# A nanobody against Thermobaculum terrenum polysaccharide deacetylase

The target was a polysaccharide deacetylase from Thermobaculum terrenum, possibly one domain of the full protein.

Target sequence: MHSYKWFIALPAGIIIAHALPAVSRLGMGGLLFPVIRRVDSSDSVVLTFDDGPDVYTVKILDVLSRYDTKAVFFVVGEQVERHPNLLREVVAAGHEIGIHGYRHVSHLLRAPLTTIEDVRRCKVIIEDTTGVSPRYIRPPYGVFSLASWVESVRQGWMRVLWSRWGKDWMPEATPLQIAQNIGTPEAGDIILLHDSDRYSYPGAPLRTIEAIPIILQHIADKGMHTTLLCDLV

Starting nanobody: QVQLQESGGGLVQAGGSLRLSCVASGRSIDELLMVWFRQAPGKERKFVAAIVRGDTKYAESVKGRFTISRDNAKNTVHLQMNSLKPEDTAVYYCHSLELGGDDEYWGKGTQVTVSS

The site was largely helical, with the target's hydrophobic V55, Y56, V58, L86, L206 and I209 lying among charged residues such as D54, K59, R66, E89 and D197. Numbering runs sequentially along each chain, without an antibody scheme.

All structures were modeled, so every effect on binding is a prediction rather than a measurement. Each candidate was made from, and compared with, the best design so far, called the incumbent.

## Candidate 1: L33->F

The binder's L33, in CDR1, grazed target V55, K59 and L206. Phenylalanine was expected to make little difference, and the incumbent stayed. The nanobody adopted a different pose, however, with F33 against target S106, L108 and L109, suggesting that the ring did not simply fill the original space.

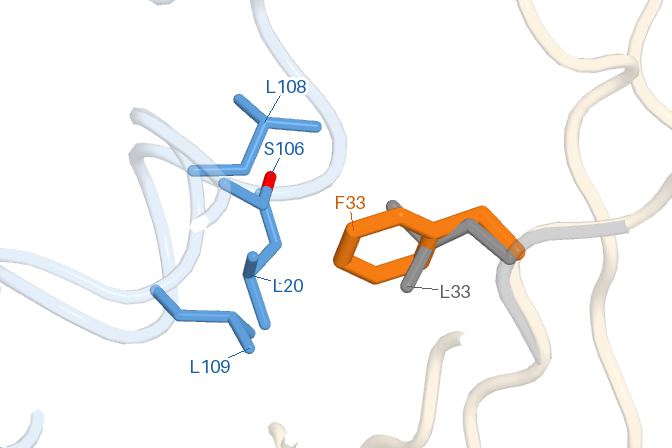
L33->F with target S106, L108 and L109, the old binder overlaid on the new pose (old side chain gray, new orange, target residues blue). The close-ups each come from a single predicted structure, whose polar contacts are dashed; the text counts only contacts that most of the models share.

## Candidate 2: G101->K

In CDR3, the binder's G101 made a backbone hydrogen bond to target K59. Lysine was expected to help, and this candidate became the incumbent. K101 found no lasting partner. Binder L97 gained packing against target E210 and binder L99 traded target V58 for V63, while E98 and G100 lost their backbone bonds. The benefit may have come from this loop rearrangement, though the contacts left it unclear.

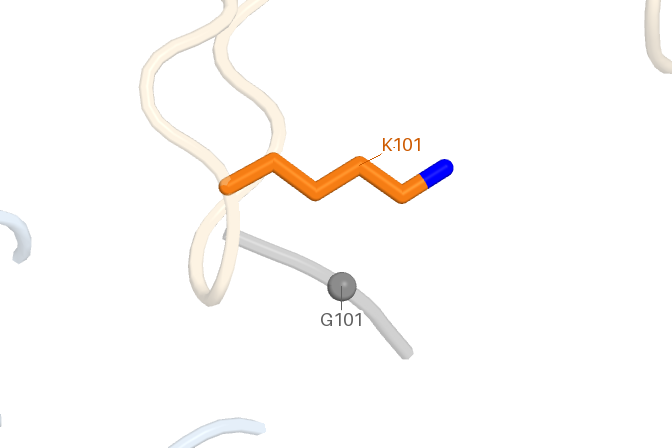
G101->K, the old binder overlaid on the new pose, with no target residue near enough to draw.

## Candidate 3: K57->D

The binder's K57, in CDR2, formed salt bridges with target D54 and D197 and packed against D54 and V55. Reversing its charge was expected neither to help nor to hurt, and was not retained. D57 faced those same acids, but packed against target V55 and Y56 and hydrogen-bonded to Y56, perhaps offsetting the repulsion.

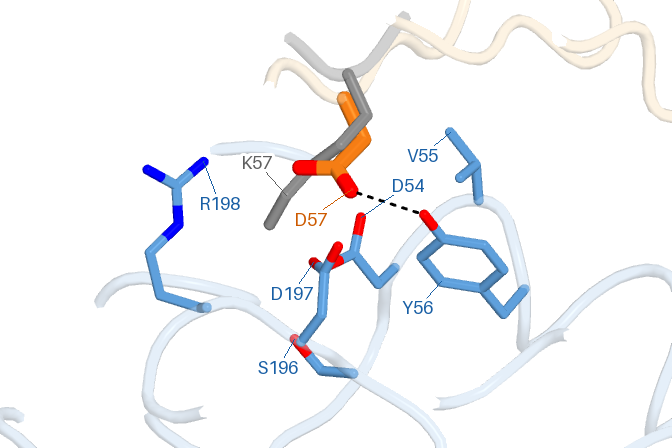
K57->D with target D54, V55, Y56, D197 and R198.

## Candidate 4: K57->D + K101->S + D102->N

Binder K57 still bridged the two target acids, while K101 and D102 lacked steady contacts. Together, the mutations were expected to help greatly, and all were carried forward.

D57 bonded to target Y56 again and added a salt bridge with R198. S101 made backbone hydrogen bonds to target K59 and R66, and N102 bonded to R66 and Y67. Small, neutral polar residues plausibly suited this basic stretch of helix. Since K57->D alone had changed little, the CDR3 pair probably mattered, but neither member was isolated.

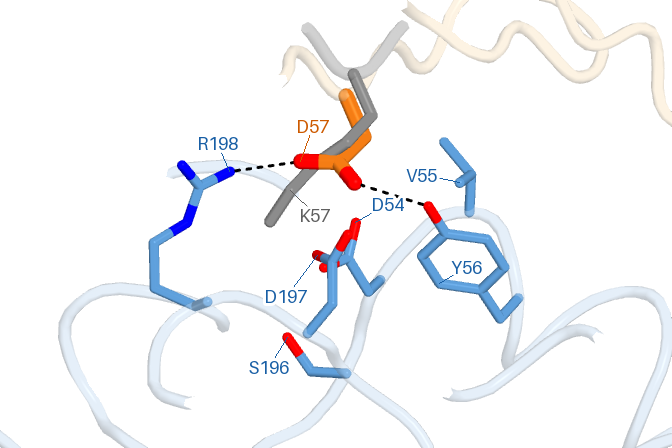
K57->D with target D54, V55, Y56, D197 and R198.

## Candidate 5: D103->N

The binder's D103, in CDR3, had no regular contact with the target. No appreciable effect was expected from the amide, so the incumbent stood. N103 was equally unengaged, which probably explained why the charge mattered little.

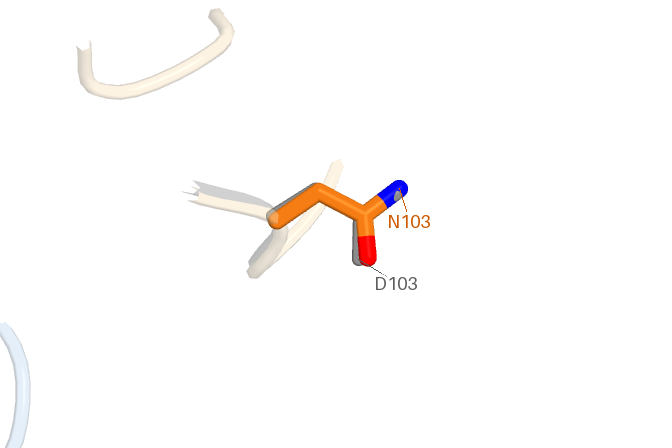
D103->N, with no target residue within drawing range.

## Candidate 6: L33->F + D57->Q + G100->D

Binder L33 lightly touched target V55, Y56, K59 and L206; D57 bonded to target Y56 and R198; and G100 made a backbone bond to target D62. The combination was expected to hurt badly and was discarded. No reliable pose emerged. An aspartate beside target D62 might have been repelled, but blame could not be assigned.

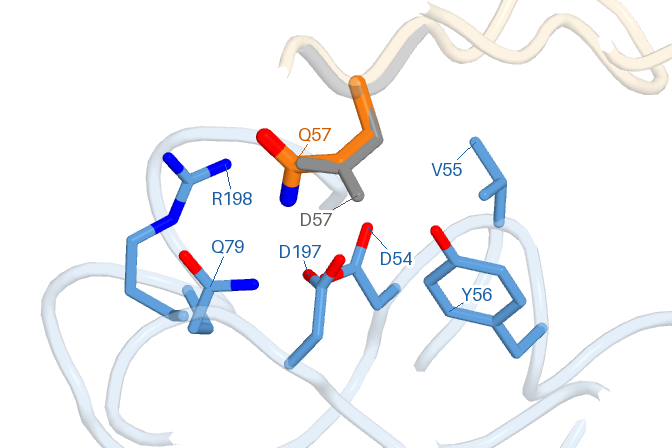
D57->Q, overlaid on the earlier pose, with target D54, Y56, D197 and R198.

## Candidate 7: L33->F

Phenylalanine was tried alone in the current incumbent, where binder L33 brushed target V55, Y56, K59 and L206. This time it was expected to hurt severely, and leucine stayed. The pose shifted, F33 met target L109, and binder D57, L97 and L99 lost contacts with target R198, L206 and D62, respectively. The ring had now altered the pose twice, perhaps costing more once there was a better interface to disturb.

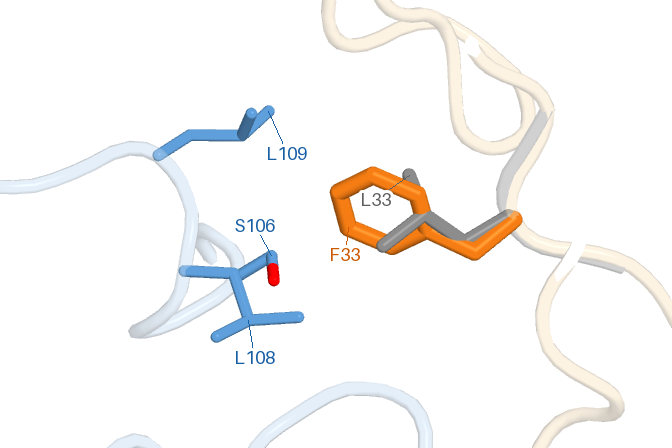
L33->F with target S106, L108 and L109, the old binder overlaid on the new pose.

## Candidate 8: L33->I + R53->P + D55->K

Binder L33 made only glancing contacts. In CDR2, R53 formed a salt bridge with target E89, while D55 bonded to target H83 and packed against H83 and L86. These mutations were expected to hurt considerably, and none was kept. The complex could not be modeled with confidence. Proline removed the bridging charge and lysine could not accept a hydrogen bond as aspartate can, but the individual costs remained unknown.

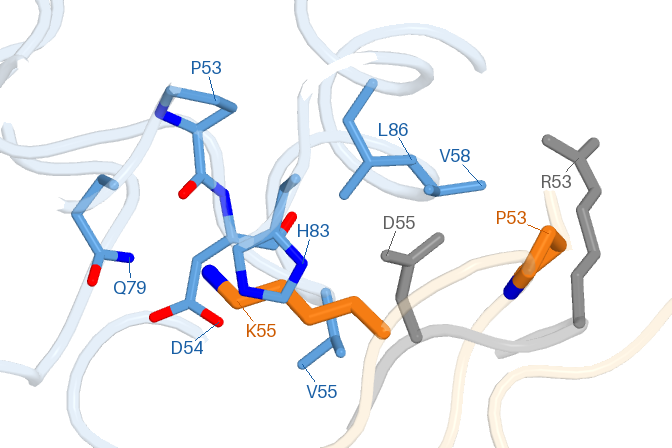
D55->K + R53->P, overlaid on the earlier pose, with target V55, V58, H83 and L86.

## Candidate 9: E104->T

The binder's E104, in CDR3, lay against target E210, acid beside acid. Threonine was expected to help, giving a new incumbent. T104 made no steady contact, so relief of repulsion was the likeliest explanation. The salt bridge from binder D57 to target R198 disappeared, suggesting that it was dispensable.

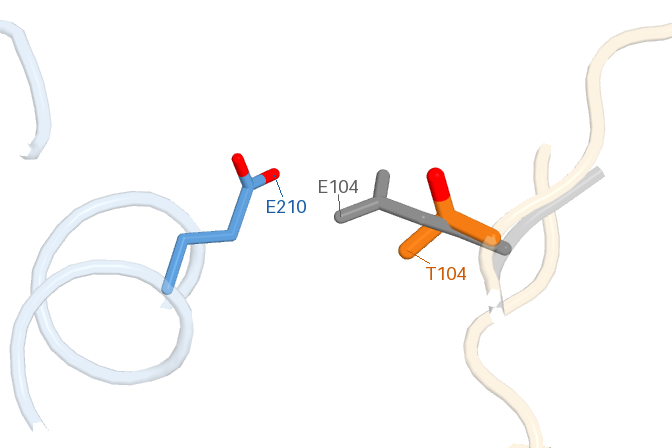
E104->T with target E210.

## Candidate 10: A50->E + D57->I + E98->M

In the binder, CDR2's A50 skimmed target V55 and Y56, D57 bonded to Y56, and CDR3's E98 made a backbone bond to target K59. The set was expected to hurt substantially and was dropped. It yielded no trustworthy pose. Burying glutamate against hydrophobic residues and losing the D57 hydrogen bond were both possible causes.

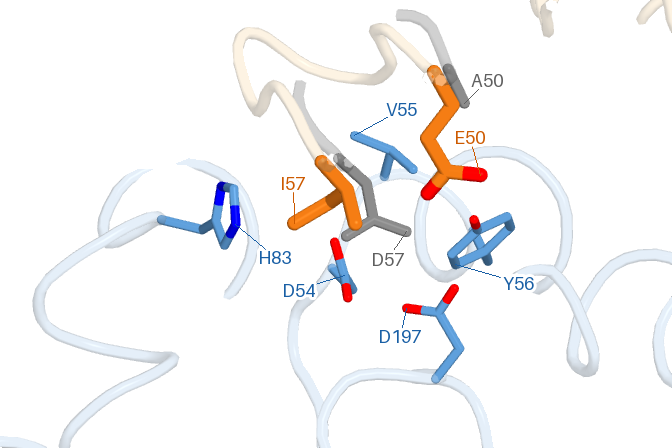
D57->I + A50->E, overlaid on the earlier pose, with target D54, V55, Y56 and D197.

## Candidate 11: L33->Q

Binder L33 now packed against target V55. Glutamine alone was expected to hurt sharply, so leucine remained. No dependable pose was found. Taken with the phenylalanine results, this suggested that the position favored both hydrophobicity and a modest size.

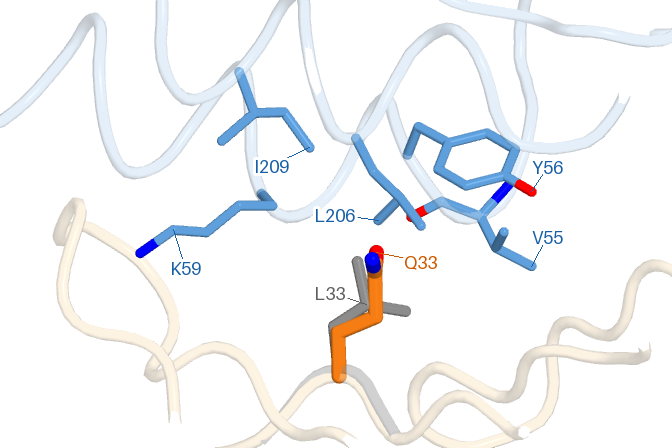
L33->Q, overlaid on the earlier pose, with target V55, Y56, K59 and L206.

## Candidate 12: D55->Y + S101->A + T104->P

Binder D55 bonded to target H83, S101 bonded through backbone to target K59 and R66, and T104 was unengaged. Changing all three was expected to hurt markedly, and the incumbent held.

Y55 packed against target V55, V58, H83 and L86 but lacked the hydrogen bond. A101 had no steady contact, and P104 merely grazed target E210. Binder F47 also lost its packing against target Y56. The added hydrophobic contact apparently could not repay these losses, although no mutation was isolated.

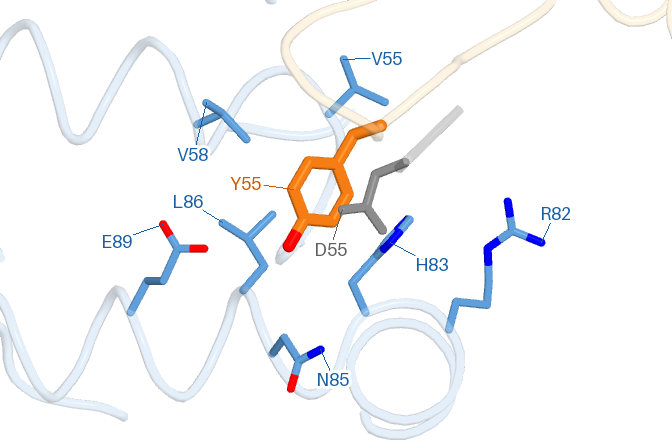
D55->Y with target V55, V58, H83 and L86.

## Candidate 13: T56->M

The binder's T56, in CDR2, made faint contact with target D54, V55 and H83. Methionine was expected to leave binding essentially unchanged and was not adopted. M56 touched the same residues just as lightly, so its extra length apparently went unused.

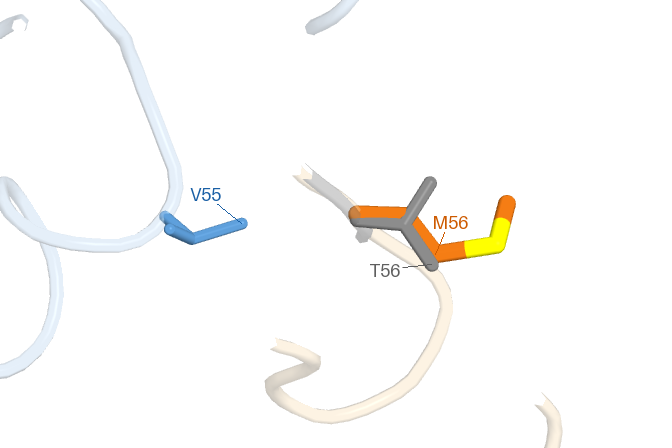
T56->M with target V55.

## Candidate 14: V52->Y + L99->Y + N102->T

Binder V52 packed against target V55 and V58, L99 against target V58, K59 and D62, and N102 bonded to target R66 and Y67. The trio was expected to hurt heavily and was rejected. No credible pose resulted. Two tyrosines may have crowded the helix, or threonine may have fallen short of asparagine's partners.

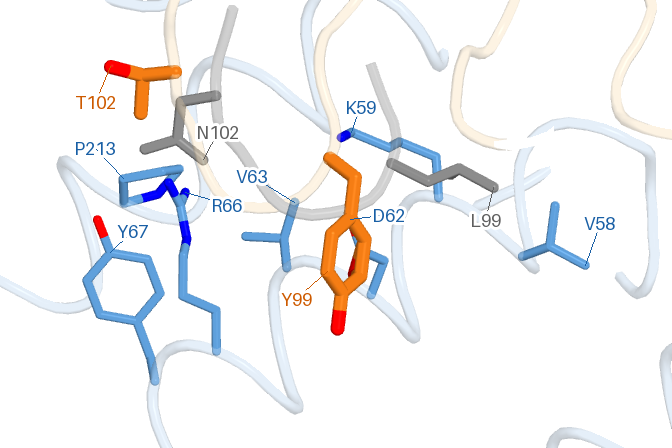
L99->Y + N102->T with target V58, K59, D62, R66 and Y67.

## What the target wants from a binder

The best design was candidate 9, carrying K57->D + G101->S + D102->N + E104->T relative to the start. It had a confidently modeled interface and was expected to bind far better than the original.

Final nanobody: QVQLQESGGGLVQAGGSLRLSCVASGRSIDELLMVWFRQAPGKERKFVAAIVRGDTDYAESVKGRFTISRDNAKNTVHLQMNSLKPEDTAVYYCHSLELGSNDTYWGKGTQVTVSS

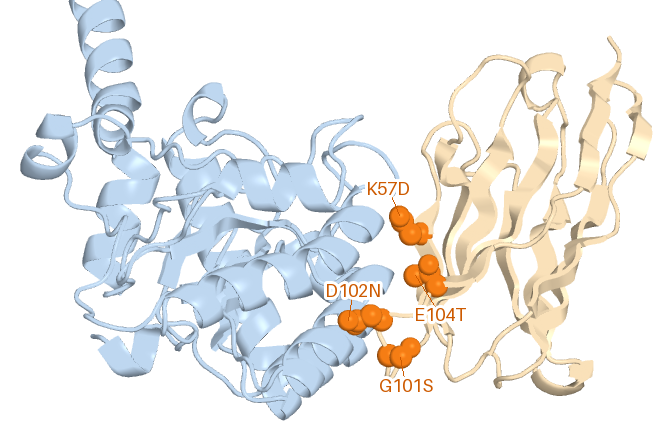
The final complex, with the target pale blue, the binder pale orange and side chains differing from the start as orange spheres.

The predictions favored a hydrophobic center, with binder L33, V52 and L99 covering target V55 and V58, and binder V35, L97 and framework F37 and F47 gathered around target L206. Several of these were never varied, so their roles rested on contacts alone.

At the edges, the models favored polar pairings: binder R53 with target E89, D55 with H83, and D57 with Y56, although lysine had served comparably at 57. In CDR3, they favored backbone bonds to target K59, D62 and R66, with small, neutral residues at binder positions 101 and 102. Binder positions 56 and 103 tolerated the replacements tried.

The predictions argued against an acid at binder position 104, beside target E210, and against an aromatic or polar residue at 33. Less certainly, they discouraged enlarging the central side chains or giving up polar contacts for extra bulk.